The target is a DUF433 domain-containing protein from Sphingomonas.

Target sequence: MTAPDRTPWDGIIVTDPDVCFGKVRIAGTRMYVDHLLEFIEYGGSIDSYLADYSHITRAQLQAALGFTRDLVAAKRNKLKGELRHG

Starting antibody Fv, with heavy (HC) and light (LC) chains each numbered sequentially: VH: QVQLQESGPGLVKPSETLSLTCTVSGGSIFFHASSWVRQPPGKGLEWIGYIQPPRSSGYNPSLKSRLTISVDMSKSQFSLTLSSATAADTAVYYCARDNPSLNTAAVAYWGQGTLVTVSS VL: DIVMTQSPLSLPVTPGEPASISCRSSQSLLLDKDIHLLAWYLQKPGQSPQLLIYLASNRASGVPDRFSGSGSGTDFTLKISRVEAEDVGVYYCMQDLQDSYTFGQGTRLEIK

Folding the sequences together gives this model.
Amino acid sequence: MTAPDRTPWDGIIVTDPDVCFGKVRIAGTRMYVDHLLEFIEYGGSIDSYLADYSHITRAQLQAALGFTRDLVAAKRNKLKGELRHG
Amino acid sequence: QVQLQESGPGLVKPSETLSLTCTVSGGSIFFHASSWVRQPPGKGLEWIGYIQPPRSSGYNPSLKSRLTISVDMSKSQFSLTLSSATAADTAVYYCARDNPSLNTAAVAYWGQGTLVTVSS
Amino acid sequence: DIVMTQSPLSLPVTPGEPASISCRSSQSLLLDKDIHLLAWYLQKPGQSPQLLIYLASNRASGVPDRFSGSGSGTDFTLKISRVEAEDVGVYYCMQDLQDSYTFGQGTRLEIK
């Protein structure tokens, strides 16, 4: 078996089908990445989030955002590849 | 202090819709997991479902087909409807909310509970 | 759904003596590392449930230190080092590993 591609998020942003119905979360927590994005979408700030979710570190929250950025970049690159071939 | 209060009719006729509202004071429902739990008289606790505004929810699979949980953020309320009520739905209904600092969905704040009887 | 099984279901205790309640889950409650998503609640007569223990071993605010939780994987225990009259009620374990949360059947603690 070949080793999977590594990302900066390995071990920090996780999913497990047996945990939280497989939702994407910060490792060691039940914090779903999409819930963080909704918090910001509805006007929440990083500082107010960290004040409420005191078990979450700034680094973990920044990792969730970086993971999301990389997903957007991967989607864009797939789209460009499809247009070239199609 | 976060306080929760259930309200709604205490008597529901069979086949009609059971409907309850929870009002949250002393705290916000925005981004908090707010749950309904019920307890038939003399029996154990049964989780019904949660809503975590604005768009996240989870429902007990055995109730899912009859169940809606909704939120009114302007009134700081969340609500439960359970259609096609039967006598098996007779229970004390509790609303409850998480404490986000605990790294768990375990509900930390509970309402007083309200008995709903389903009877002709 | 994750099935939660408690034992015993009825627990008569002499005041001042220890008590122990077991909870077994149908699958591991391990979140990550050594974190287990298991909670314990007490429902005193005529009252709403109250959170006692979260993450298997952490006492909730205001809970006396005579209560302790332990366990891992599928096997968990709530201990009361010295039972007091105010500890009477029904104890429930609950899992929040899946978003379809489930309770144990309850353990009724009574004073002999």
């Amino acid at each position: 078996m070949t080793a999977p591609d590594r990302t900066p998020w390995d071990g920090i942003i996780v999913t497990d089908p047996d945990v939280c119905f497989g939702k994407v979360r910060i490792a060691g927590t039940r914090m779903y990445v999409d819930h963080l994005l909704e918090f910001i979408e509805y006007g929440g700030s990083i500082d107010s989030y960290l004040a409420d979710y005191s078990h979450i570190t700034r680094a973990q929250l920044q990792a969730a955002l970086g993971f999301t950025r990389d997903l957007v970049a991967a989607k864009r690159n797939k789209l460009k590849g499809e247009l070239r071939h199609g | 202090q976060v306080q929760l209060q259930e309200s709604g009719p205490g008597l529901v006729k069979p086949s009609e819709t059971l409907s309850l509202t929870c009002t949250v004071s002393g705290g916000s429902i925005f981004f908090h997991a707010s749950s309904w739990v019920r307890q038939p008289p003399g029996k154990g606790l049964e989780w019904i479902g949660y809503i975590q505004p604005p768009r996240s929810s989870g429902y007990n699979p055995s109730l899912k087909s009859r169940l809606t949980i909704s939120v009114d953020m302007s009134k700081s309320q969340f609500s439960l409807t359970l259609s096609s009520a039967t006598a098996a739905d007779t229970a004390v209904y509790y609303c409850a909310r998480d404490n986000p600092s605990l790294n768990t969905a375990a509900v930390a704040y509970w309402g007083q509970g309200t008995l709903v009887t389903v009877s002709s | 759904d994750i099935v939660m099984t408690q034992s015993p279901l009825s627990l008569p205790v002499t005041p001042g003596e220890p008590a122990s309640i077991s909870c077994r889950s149908s699958q591991s409650l391990l979140l990550d590392k050594d974190i287990h998503l298991l909670a314990w609640y007490l429902q005193k007569p005529g009252q709403s449930p109250q959170l006692l223990i979260y993450l298997a071993s952490n006492r909730a605010s205001g809970v006396p230190d005579r209560f302790s939780g332990s366990g891992s994987g599928t096997d968990f225990t709530l201990k009361i080092s010295r039972v007091e009259a105010e500890d009477v009620g029904v104890y429930y374990c609950m899992q929040d590993l899946q978003d379809s949360y489930t309770f144990g059947q309850g353990t009724r603690l009574e004073i002999k």

All structures and outcomes here are computed, not measured.

## Round 1: LC L30V, L31S and D32G

With LC L30V, L31S and D32G in CDR-L1, predicted binding is reduced. Originally, LC L30 grazes target V19, LC L31 rests against target R25, G28 and T29, and LC D32 forms a salt bridge with target R25. The variant has no reliable modelled pose, so its contacts are unknown, and no single substitution can be blamed.

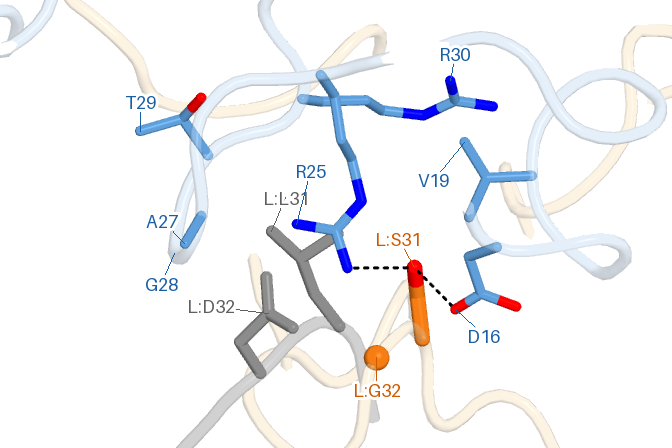
LC L31S and D32G near target R25, G28 and T29, with old side chains gray, new ones orange and target residues blue. Only one of the repeated predictions is pictured each time, with dashes for its possible hydrogen bonds; a bond that most other predictions lack is treated as absent in the text.

## Round 2: HC P53S

HC P53S, in CDR-H2, comes out ahead in the prediction and becomes the running best. Proline makes no steady target contact, whereas serine hydrogen-bonds to the helical target residue E38. A small hydroxyl suits this carboxylate, and removing proline may also relax the loop. HC R55 loses its salt bridge to E38, but HC F30 and F31 gain contacts.

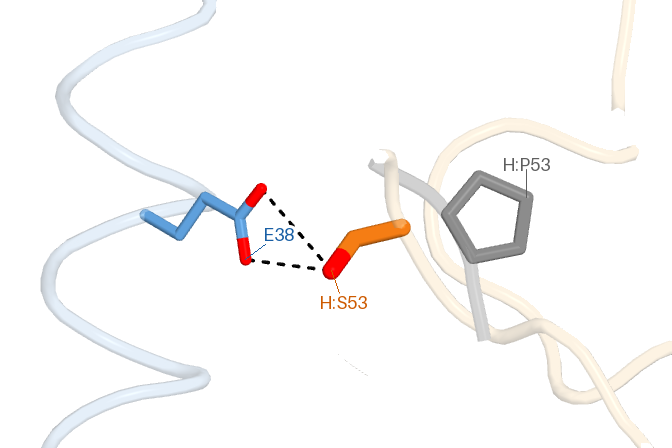
HC P53S beside target E38.

## Round 3: HC F31M

Predicted binding is unchanged by HC F31M in CDR-H1, so the running best stays. Methionine keeps the backbone hydrogen bonds to target H35 and Y53 and still lies against H35, E38 and F39, though no longer Y42. An aromatic ring appears dispensable here.

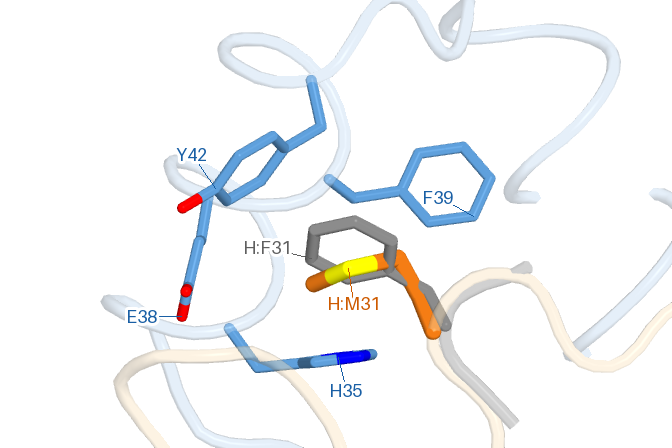
HC F31M among target H35, E38, F39 and Y42.

## Round 4: HC R55T, HC P100W and LC D32T

The combination of HC R55T, HC P100W and LC D32T ranks far lower and is dropped. The threonines give up salt bridges, HC R55's to target E41 and LC D32's to target R25, and neighbouring CDR-L1 contacts loosen. In CDR-H3, tryptophan trades contact with target D52 for target M31. Lost charge pairing or added bulk could each contribute.

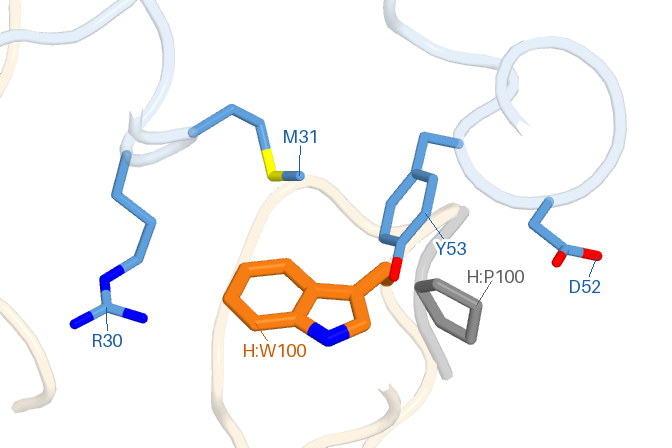
HC P100W near target M31, D52 and Y53.

## Round 5: LC L31D

LC L31D comes out behind in the prediction and is discarded. Leucine's packing against target R25, G28 and T29 gives way to a salt bridge with target R30, but the new carboxylate also sits near target D16. Lost packing and like-charge repulsion probably outweigh the new pairing.

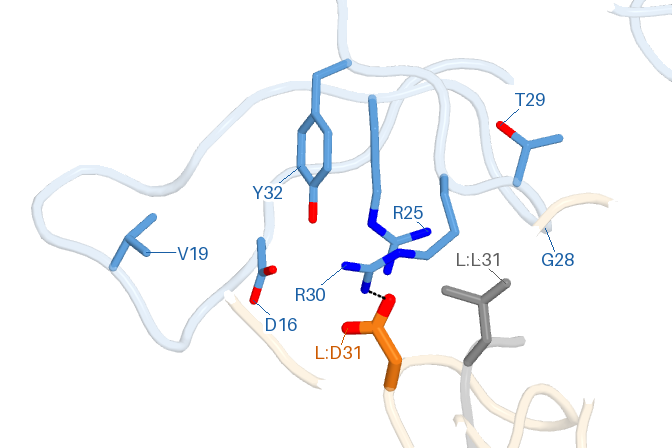
LC L31D near target D16, R25, G28, T29 and R30.

## Round 6: LC L30M

LC L30M ranks level with the running best and is not kept. Both side chains only brush target V19, so exchanging one hydrophobic group for another probably matters little at this edge.

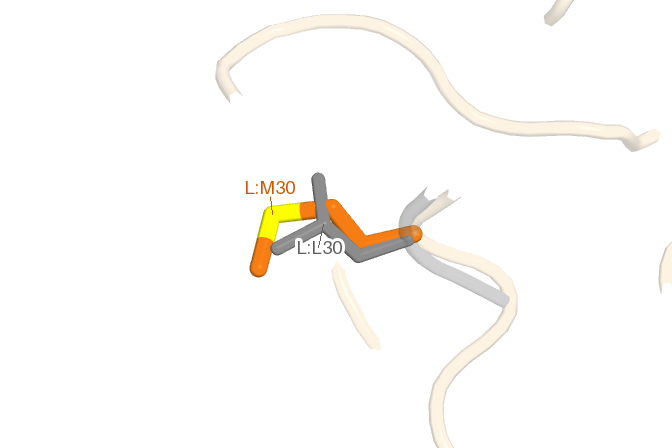
LC L30M, with no target residue close enough to be drawn.

## Round 7: HC S101A

HC S101A, in CDR-H3, leaves predicted binding unchanged and is set aside. Serine only skims target D52, S54 and H55. With alanine, the main chain hydrogen-bonds to that of D52, but HC N103 loses its bond to the target R30 backbone, perhaps cancelling the gain.

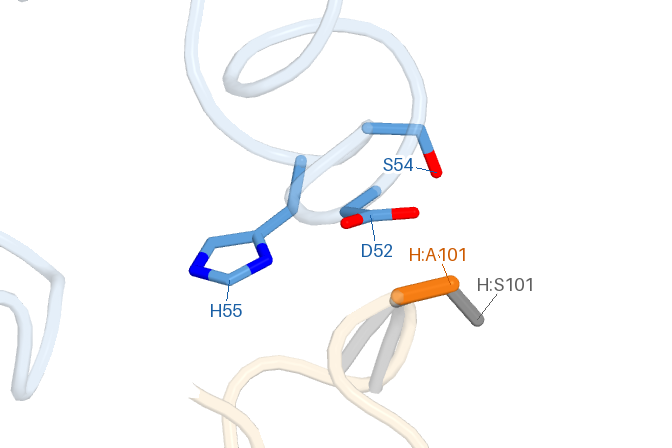
HC S101A near target D52, S54 and H55.

## Round 8: LC Q98H

With LC Q98H in CDR-L3, the design ranks about the same, and the running best stands. Glutamine hydrogen-bonds to the backbone of target D18, C20 and F21. Histidine keeps only the F21 bond, but its added packing against target V19 may compensate.

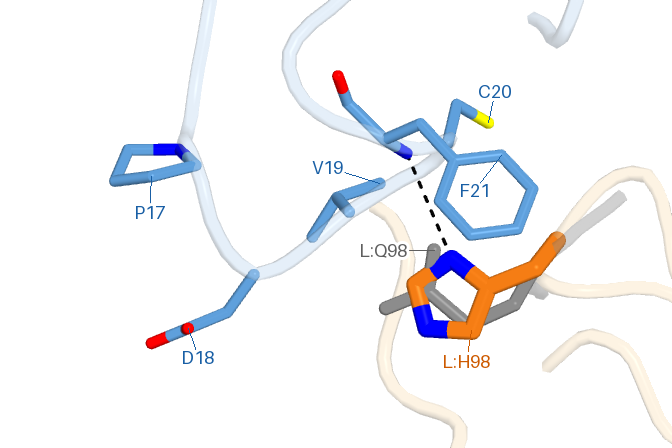
LC Q98H beside the target loop from P17 to F21.

## Round 9: LC D99V

Predicted binding is unchanged with LC D99V, which is not retained. Aspartate forms salt bridges with target K23 and R30 and a hydrogen bond to target Y32, while valine merely grazes target F21. The contacts do not explain why so much can be lost at no apparent cost.

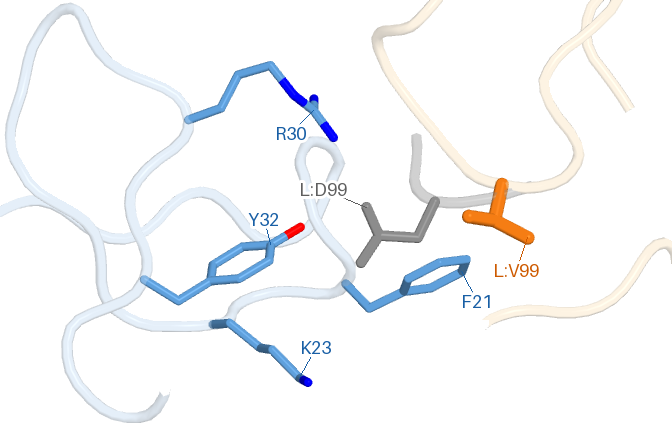
LC D99V near target F21, K23, R30 and Y32.

## Round 10: HC F31L

HC F31L comes out even in the prediction and is not adopted. Leucine's packing narrows to target F39, while the backbone bonds to target H35 and Y53 persist. As with methionine, a hydrophobic side chain reaching F39 seems sufficient.

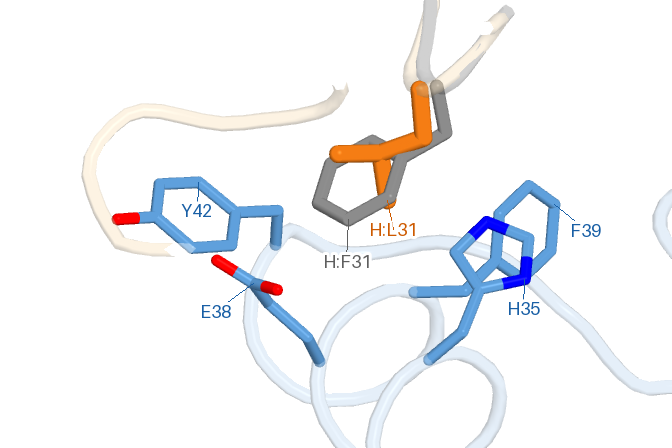
HC F31L among target H35, E38, F39 and Y42.

## Round 11: HC F30Y

The ranking holds steady with HC F30Y in CDR-H1, so phenylalanine stays. Tyrosine retains contact with target F39 and exchanges packing against target Y42 and G44 for a hydrogen bond to the Y42 backbone, apparently an even trade.

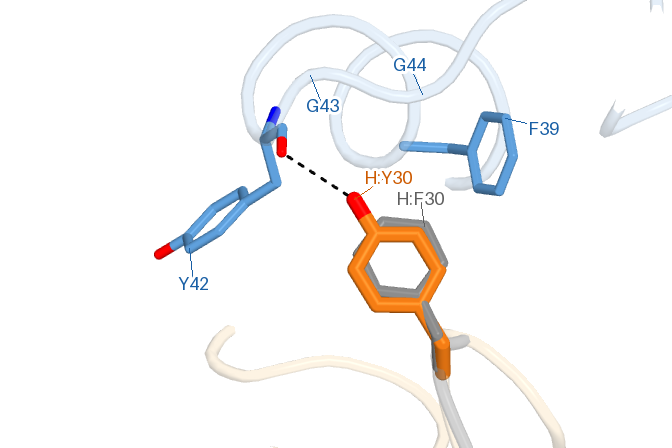
HC F30Y near target F39, Y42, G43 and G44.

## Round 12: HC F31M, Q52Y and S101A

Predicted binding is improved by HC F31M, Q52Y and S101A together, and all three enter the running best. In CDR-H2, glutamine already touches and hydrogen-bonds to target H35; tyrosine offers it a broad ring and bonds to its backbone. HC M31 lies against target E38, F39 and Y42, HC A101 bonds to the target D52 backbone, and HC S56 gains a bond to E38. Since F31M and S101A are each neutral alone, Q52Y is a plausible contributor, but the gain may require the combination.

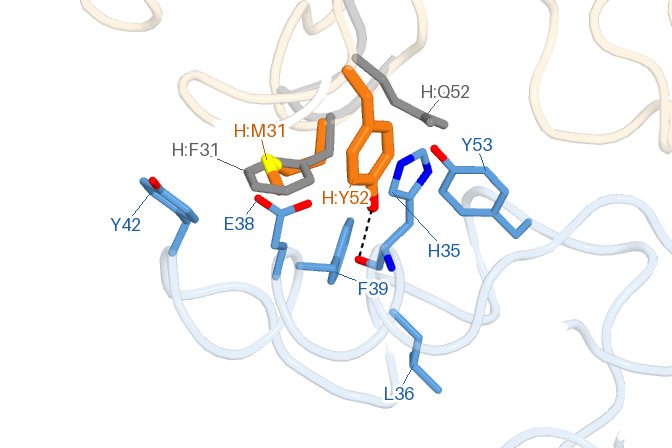
HC F31M and Q52Y near target H35, E38, F39, Y42 and Y53.

## Round 13: HC P54R and A105G

Pairing HC P54R with HC A105G leaves the ranking about the same, and neither is kept. Proline's contact with target Y42 and alanine's with target R30 both become marginal. Gains elsewhere, including a salt bridge from HC R55 to target E38, may offset this.

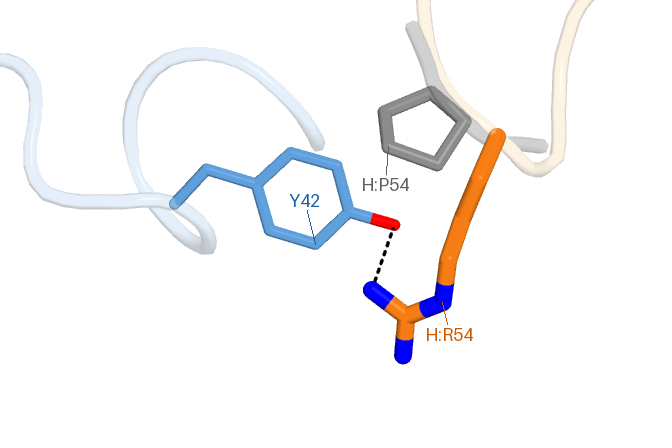
HC P54R beside target Y42.

## Round 14: HC F30M, Y52V and T104Q

HC F30M, Y52V and T104Q together rank lower and are discarded. Methionine keeps target F39 but loses Y42 and G44, and the short valine scarcely reaches target H35. In CDR-H3, glutamine gains contact with target T29 and R30, where threonine only skimmed R30. Removing the aromatic rings may cost more than this adds, though the effects cannot be separated.

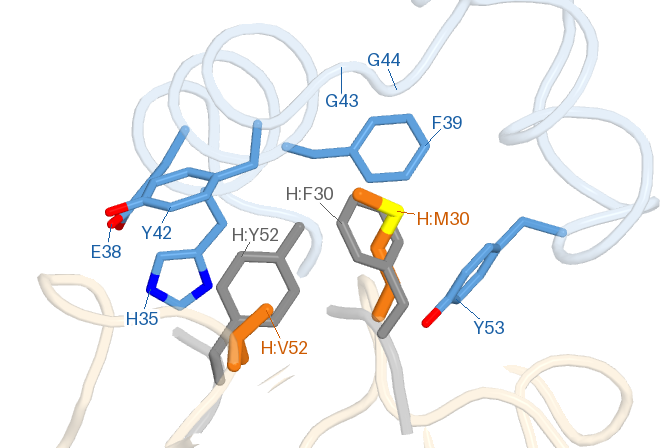
HC F30M and Y52V near target H35, F39, Y42 and G44.

## Round 15: HC H32K and V107L

With HC H32K and V107L, the design comes out ahead in the prediction, and both join the running best. In CDR-H1, histidine only brushes target D52 and Y53, whereas the longer, positively charged lysine forms a salt bridge with D52. Neither valine nor leucine at HC 107 makes steady target contact. The salt bridge is the likelier explanation, although an indirect effect of leucine on CDR-H3 remains possible.

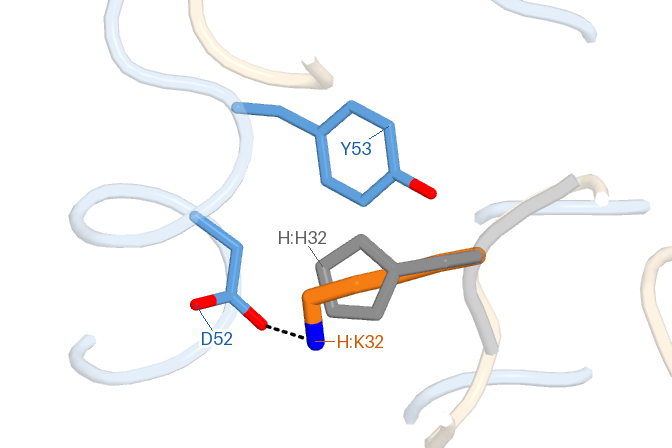
HC H32K near target D52 and Y53.

## The final design

The best design carries HC F31M, H32K, Q52Y, P53S, S101A and V107L, with the LC unaltered. It ranks far higher than the start, and its interface is predicted with confidence.

Final sequence: VH: QVQLQESGPGLVKPSETLSLTCTVSGGSIFMKASSWVRQPPGKGLEWIGYIYSPRSSGYNPSLKSRLTISVDMSKSQFSLTLSSATAADTAVYYCARDNPALNTAALAYWGQGTLVTVSS VL: DIVMTQSPLSLPVTPGEPASISCRSSQSLLLDKDIHLLAWYLQKPGQSPQLLIYLASNRASGVPDRFSGSGSGTDFTLKISRVEAEDVGVYYCMQDLQDSYTFGQGTRLEIK

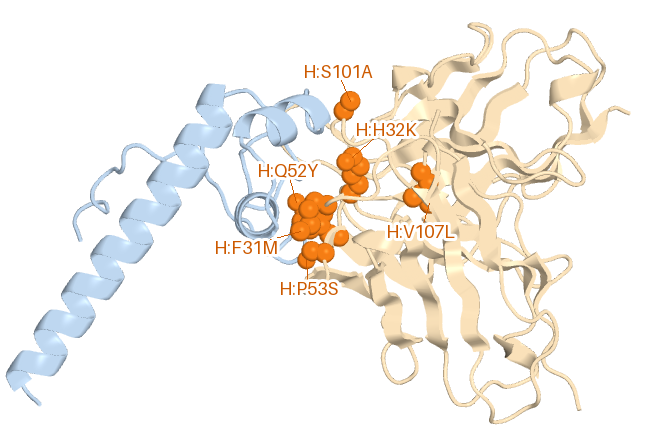
The final complex, with the target pale blue, the binder pale orange and side chains that differ from the start as orange spheres.

## What this target wants

Along the target helix from H35 to Y42, the predictions favor a mix of hydrophobic and polar partners: an aromatic ring at HC 30, phenylalanine, methionine or leucine at HC 31, and a small hydroxyl at HC 53 for target E38, the only gain traced to a single substitution. With less certainty, they favor tyrosine at HC 52 against target H35 and lysine at HC 32 opposite target D52.

On the target loop from R25 to R30, they favor leucine at LC 31. HC N103 and LC D96 also grip this loop, but their importance is untested. LC 30, 98 and 99 and HC 101 tolerate the replacements tried.

The predictions argue against an acid at LC 31, near target D16. Combined substitutions also caution against removing the rings at HC 30 and 52, adding bulk at HC 100, or breaking the salt bridges from LC D32 to target R25 and from HC R55 to target E41.